The starting design is a 118-residue nanobody modelled against an EF-hand domain-containing protein from Boreoeutheria. Its framework and third binding loop, CDR3, lie against the target's helices, with help from CDR1, while CDR2 reaches an adjoining loop. All structures and effects on binding described here come from computation, and none has been measured.

Target sequence: MDHSNIVSMFEMMDTSNKGTISFVQYREGLKTLGLLNEDEVLKDDGHAITLEKFRAEVCIRPASPQAFARKF

Starting nanobody: QVQLQESGGGLVQAGGSLRLSCAASGTILIFDNMGWYRQAPGKERELVAGITIGGTTKYADSVKSRFTISRDNAKNTVYLQMNSLKPEDTAVYYCAALRMSGRISLYWGQGTQVTVSS

Numbering is sequential along each chain rather than by an antibody scheme, and residues belong to the binder unless marked as the target's. Framework residues Tyr37, Arg45, Leu47 and Trp108 cover the helix from target Ser4 to Met12. In CDR3, Leu98, Ile104 and Leu106 share a hydrophobic patch formed by target Met9, Met12 and Met13.

## Candidate 1

The mutation p.Ile104Thr alters a CDR3 residue that rests on target Met13, Gln25 and Glu28 and hydrogen-bonds through its backbone to target Thr32. Predicted affinity decreases, and no reliable pose emerges. In this version of the loop, the smaller, polar threonine probably gives up useful hydrophobic contact.

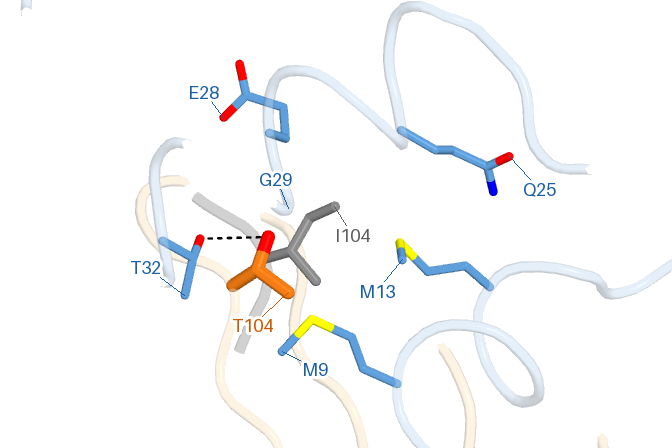
The p.Ile104Thr site, with the old side chain gray, the new one orange, and target residues including Met13, Gln25 and Glu28 blue. Here and below, any dashes link polar atoms that lie close in one sampled model; the text counts only contacts that most of the models share.

## Candidate 2

This candidate combines p.Asn33Thr, p.Met100Leu, p.Ile104Val and p.Ser105Asp. Asn33 in CDR1 hydrogen-bonds to the target's Met12 backbone. Near Ile104, Met100 grazes target Met13 and Gln25, while Ser105 has no lasting partner.

Predicted affinity is essentially unchanged, so the start remains the working design. Thr33 keeps the hydrogen bond and adds packing on target Met12, and Val104 contacts target Met9, Met13, Glu28 and Gly29. Leu100 and Asp105 contribute little contact, so small gains and losses may cancel.

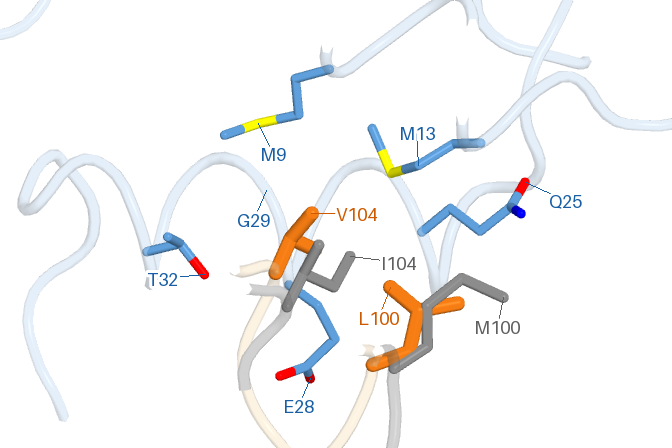
Mutations p.Ile104Val and p.Met100Leu beside target Met9, Met13, Gln25 and Glu28.

## Candidate 3

Here p.Gly35Pro, p.Thr56Val, p.Arg103Tyr and p.Ile104Leu arrive together. Gly35 and Thr56 brush target Met12 and Thr15 respectively, Arg103 bonds to the target's Lys31 backbone, and Ile104 covers target Met13. The candidate underperforms in silico and has no convincing placement. Proline may distort its strand, although no single mutation can be blamed.

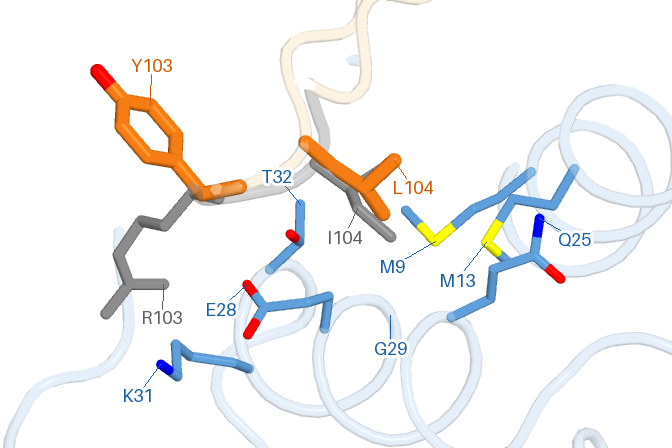
Mutations p.Ile104Leu and p.Arg103Tyr with target Met13, Glu28, Lys31 and Thr32.

## Candidate 4

In CDR2, p.Thr52Lys replaces a residue lying against target Thr15. The mutation is predicted to destabilize the complex, leaving its geometry uncertain. A long, charged side chain probably fits poorly so close to the target loop.

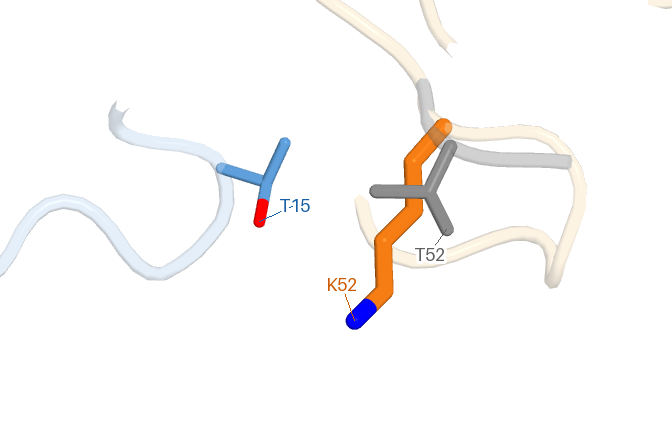
The p.Thr52Lys site and target Thr15.

## Candidate 5

The mutations are p.Thr52Ile, p.Leu98Gly and p.Met100His. Thr52 meets target Thr15, Leu98 covers target Met12 and Met13, and Met100 skims target Met13 and Gln25. Predicted affinity decreases, with no dependable pose. Removing leucine plausibly leaves a gap over the methionines, but the other changes may also matter.

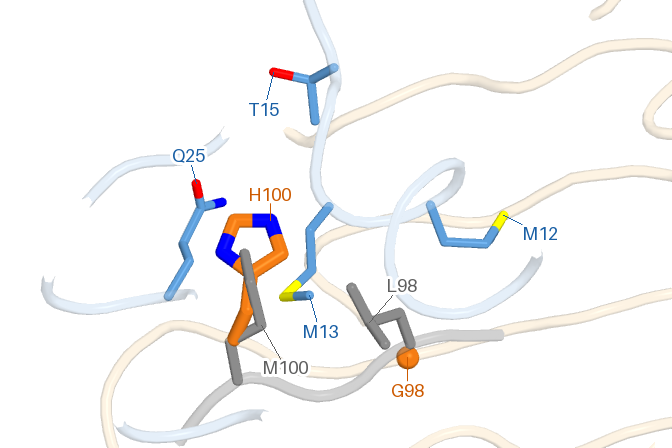
Mutations p.Met100His and p.Leu98Gly, overlaid on the earlier pose, with target Met12, Met13 and Gln25.

## Candidate 6

Next come p.Asn33Gly, p.Gly102Phe and p.Ile104Leu. Asn33 bonds to target Met12, and Gly102 lightly touches target Glu28, against which Ile104 packs. This combination underperforms in silico, and its contacts cannot be assigned. Losing the Asn33 side chain or restricting a flexible CDR3 position could be responsible.

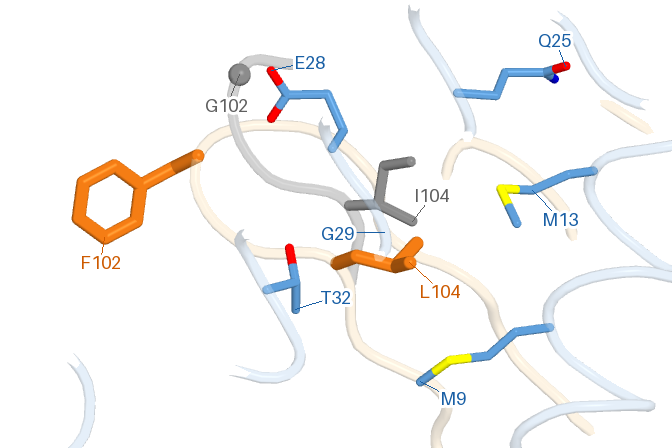
Mutations p.Ile104Leu and p.Gly102Phe near target Met13, Glu28 and Thr32.

## Candidate 7

With p.Met100Glu, an acidic residue replaces the methionine that only grazes target Met13 and Gln25. Predicted affinity increases, and this becomes the working design.

Glu100 hydrogen-bonds to target Gln25. Elsewhere, Arg45 gains a bond to the target's Ser4 backbone, and Arg103 forms a salt bridge with target Glu38. A carboxylate is a good acceptor for a glutamine amide, so it likely turns a loose contact into an anchor for CDR3.

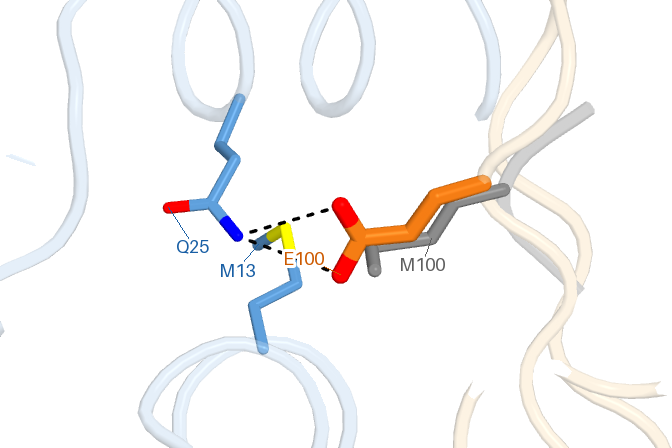
The p.Met100Glu site with target Met13 and Gln25.

## Candidate 8

The set p.Thr52Ser, p.Glu100Leu and p.Ile104Val changes residues touching target Thr15, Gln25 and Met13 respectively. It underperforms the working design in silico by a wide margin and yields no trustworthy pose. Leucine cannot make the glutamate's hydrogen bond, which probably explains part of the loss.

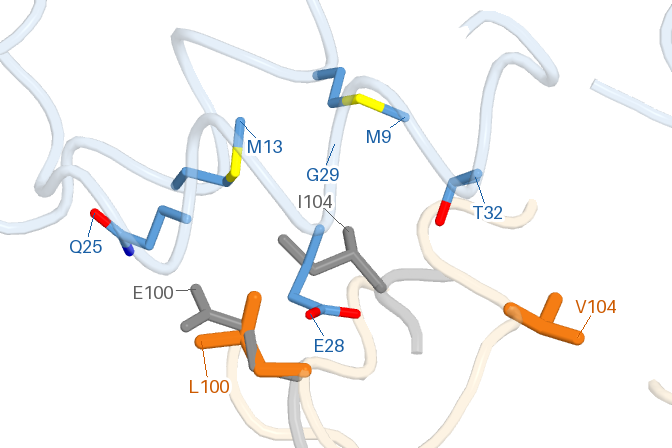
Mutations p.Ile104Val and p.Glu100Leu, placed on the earlier pose, with target Met13, Gln25 and Glu28.

## Candidate 9

Within CDR3, p.Leu98Phe, p.Ile104His and p.Ser105Ile replace two residues that share target Met13 and one with no regular contact. Predicted affinity decreases sharply, and the binding arrangement is unresolved. Rigid rings may fit the methionine patch less well than the branched chains they replace.

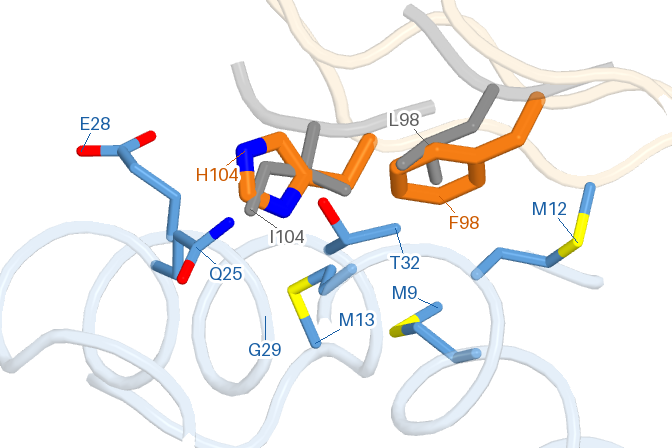
Mutations p.Ile104His and p.Leu98Phe beside target Met9, Met12 and Met13.

## Candidate 10

This candidate carries p.Asn33Gly, p.Gly35Gln and p.Ile104Ala. Asn33 bonds to target Met12, Gly35 just reaches it, and Ile104 spans target Met13, Gln25 and Glu28. The set is predicted to destabilize the complex severely. Without a reliable pose the cause is uncertain, but two contacting side chains are cut back while glutamine may crowd target Met12.

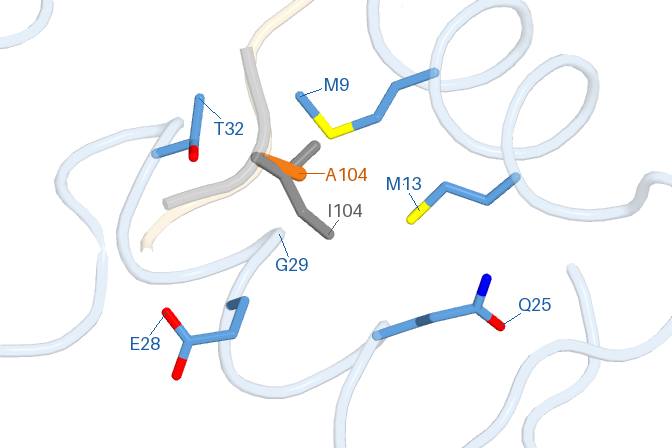
Mutation p.Ile104Ala, overlaid on the earlier pose, with target Met13, Gln25 and Glu28.

## Candidate 11

The mutation p.Arg103Pro removes an arginine that pairs with target Glu38 but also lies near the positively charged target Arg70. Predicted affinity holds level, and the mutation is not kept. Pro103 scarcely reaches target Thr32, and Ile104 loses its packing on target Met13. Relief of charge repulsion may offset the lost contacts.

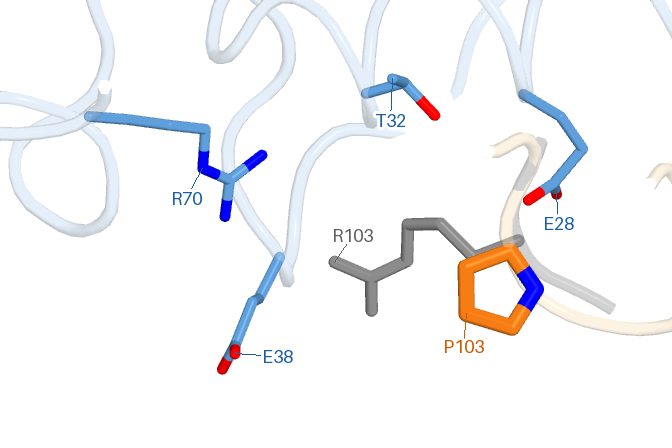
The p.Arg103Pro site with target Thr32, Glu38 and Arg70.

## Candidate 12

Here p.Asn33Met, p.Ala97Trp and p.Ile104Asn alter a hydrogen-bond partner of target Met12, a marginal neighbour of that methionine, and a residue covering target Met13. A large decrease in predicted affinity follows, with no clear pose. A lost hydrogen bond, tryptophan's bulk and added polarity beside the methionines are all possible causes.

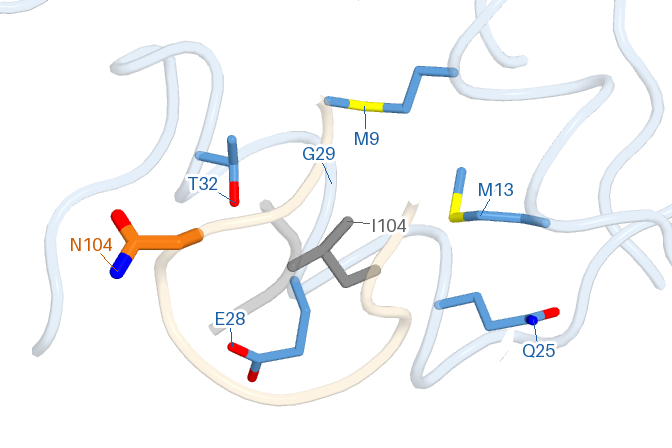
Mutation p.Ile104Asn, placed on the earlier pose, near target Met13, Gln25 and Glu28.

## Candidate 13

The mutations p.Asn33Thr, p.Met34Trp and p.Thr52Ser span CDR1 and CDR2. Asn33 bonds to the target's Met12 backbone, Met34 hardly touches that residue, and Thr52 rests on target Thr15. The candidate outperforms the working design in silico, and all three mutations are carried forward.

Thr33 preserves the bond while packing against target Met12 and Thr15. Ser52 retains its neighbour, Trp34 stays peripheral, Arg103 no longer sits near target Arg70, and Arg45 loses some hydrogen bonding. Threonine's pairing of hydroxyl and methyl groups plausibly suits position 33, but its contribution is not isolated, and candidate 2 includes it without a net gain.

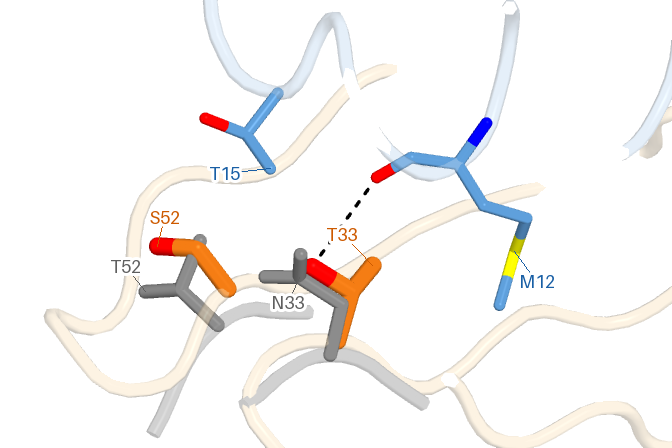
Mutations p.Asn33Thr and p.Thr52Ser with target Met12 and Thr15.

## Candidate 14

This set comprises p.Ile28Ser, p.Arg99Ser, p.Arg103Pro and p.Ile104Thr. Ile28 and Arg99 have no persistent target contacts, Arg103 pairs with target Glu38, and Ile104 now packs against target Gln25 and Glu28. The combination is predicted to stabilize the complex and becomes the working design.

Thr104 keeps the contact with target Glu28 and the backbone bond to target Thr32, and Arg45 regains a bond to target Ser8. Neither new serine nor Pro103 steadily engages the target, so the contacts do not readily explain the gain. Since p.Ile104Thr alone is unfavorable in candidate 1, its effect probably depends on the surrounding loop, which proline may stiffen.

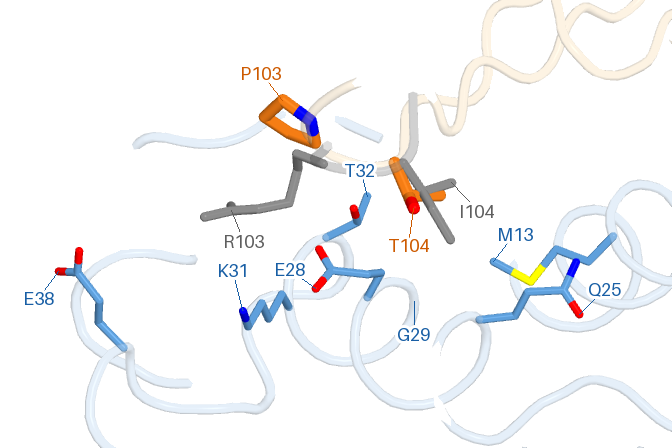
Mutations p.Ile104Thr and p.Arg103Pro near target Glu28, Thr32 and Glu38.

## Candidate 15

The mutations are p.Lys58Arg, p.Ser99Asn and p.Leu106Phe. Lys58 in CDR2 bonds to the backbone of target Glu11 and Asp14 and leans on target Asn17. Ser99 has no steady partner, and Leu106 covers target Ser8, Met9 and Met12.

The candidate ties with the working design in silico and is set aside. Arg58 keeps the backbone bonds and adds a bond to target Asn17, while Phe106 covers the same patch. Trp108 gains a hydrogen bond as Arg45 loses one, suggesting a roughly even exchange.

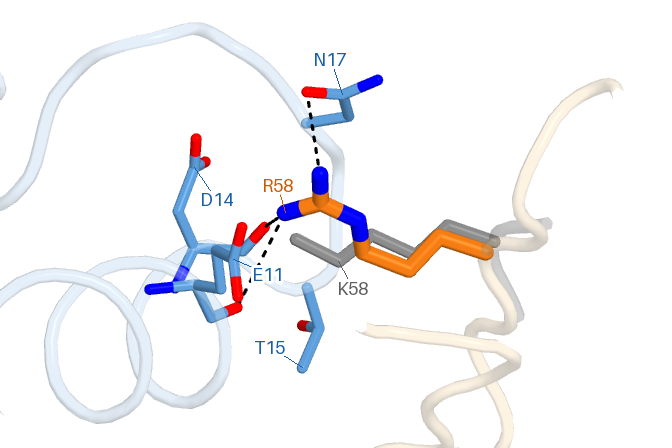
The p.Lys58Arg site with target Glu11, Asp14, Thr15 and Asn17.

## Candidate 16

On its own, p.Glu100Leu replaces the glutamate bonded to target Gln25. Predicted affinity decreases, so Glu100 stays. Leu100 packs against target Met13 and Glu28 and takes over the backbone bond to target Thr32, while Thr104 loses its contacts. The loop appears to rearrange, and the new packing seemingly cannot repay the lost interactions.

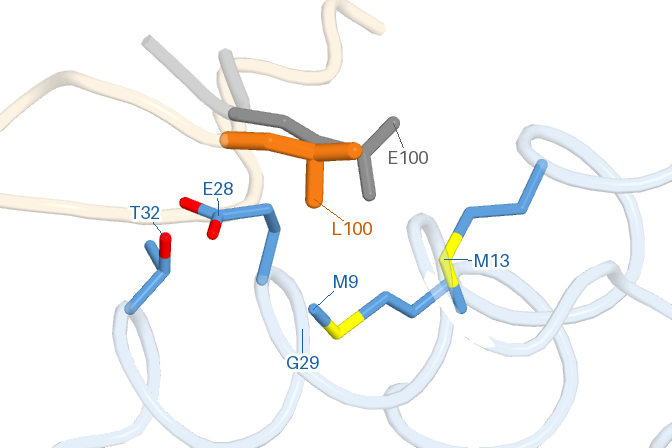
Mutation p.Glu100Leu, with the old binder laid onto the new pose, beside target Met13, Glu28 and Thr32.

## Candidate 17

The single mutation p.Leu106Phe enlarges the side chain over target Ser8, Met9 and Met12. Predicted affinity is about the same, and leucine is retained. Phe106 additionally reaches target Phe72, and Trp108 bonds to target Asn5, but Arg45 releases target Asn5 and Ser8. The site apparently accommodates a ring without net benefit.

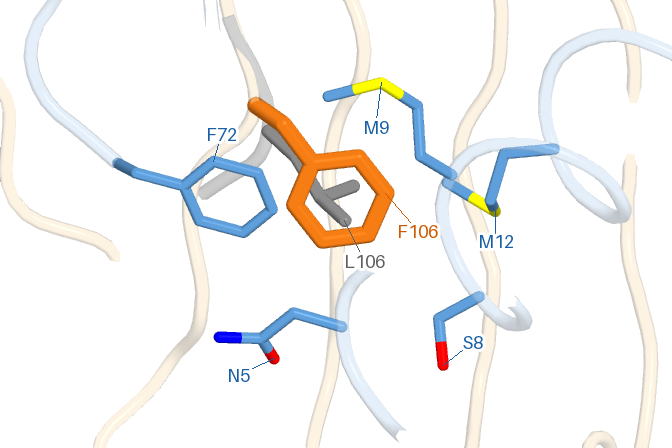
The p.Leu106Phe site with target Ser8, Met9, Met12 and Phe72.

## Candidate 18

This candidate joins p.Trp34Phe, p.Thr56Tyr and p.Lys58His. Trp34 skims target Met12, Thr56 brushes target Thr15 and Ser16, and Lys58 bonds to the backbone of target Glu11 and Asp14. Predicted affinity decreases steeply, and the working design stands.

Phe34 and Tyr56 remain marginal, while His58 bonds to target Asn17 but lacks the backbone bonds. Histidine is probably too short, and too seldom charged, to hold those carbonyls, although this mutation is not tested alone.

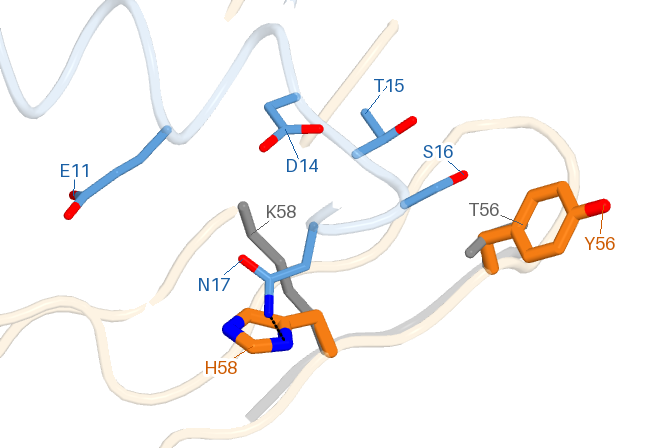
Mutations p.Lys58His and p.Thr56Tyr with target Glu11, Asp14, Thr15 and Asn17.

## The resulting design

The best design overall is candidate 14: QVQLQESGGGLVQAGGSLRLSCAASGTSLIFDTWGWYRQAPGKERELVAGISIGGTTKYADSVKSRFTISRDNAKNTVYLQMNSLKPEDTAVYYCAALSESGPTSLYWGQGTQVTVSS

It carries p.Ile28Ser, p.Asn33Thr, p.Met34Trp, p.Thr52Ser, p.Arg99Ser, p.Met100Glu, p.Arg103Pro and p.Ile104Thr. It far outperforms the start in silico, though confidence in its modelled interface is moderate.

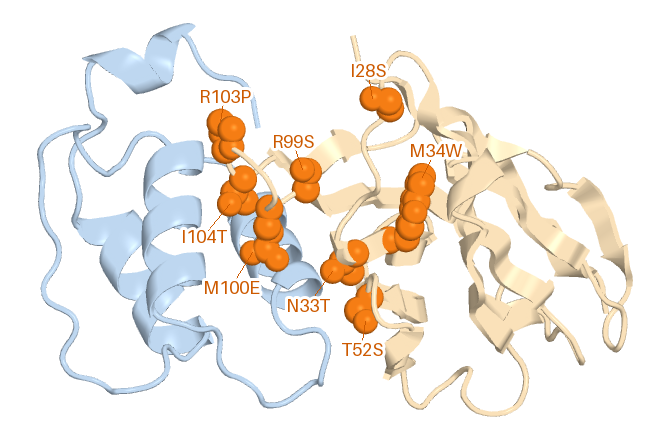
The whole final complex, with the target pale blue, the binder pale orange, and side chains that differ from the start as orange spheres.

## What the target favors

The predictions favor a hydrophobic center ringed by hydrogen bonds. Tyr37, Ala96, Leu98 and Leu106 cover the target's methionines, with phenylalanine also tolerated at position 106. Arg45, Leu47 and Trp108 support the same helix, although no candidate varies them.

At the rim, the preferred residues are glutamate at 100 for target Gln25 and a long, positive lysine or arginine at 58 for the backbone of target Glu11 and Asp14. Threonine at 33 both bonds to and packs against target Met12, while a small serine or threonine at 52 suits target Thr15. Position 104 supplies a backbone bond to target Thr32 and accepts isoleucine, valine or threonine depending on its neighbours.

The predictions argue against lysine at 52 and against trading Glu100 for leucine. Less certainly, because the mutations come in groups, they discourage histidine at 58, glycine at 33, and replacing Gly35 or Leu98.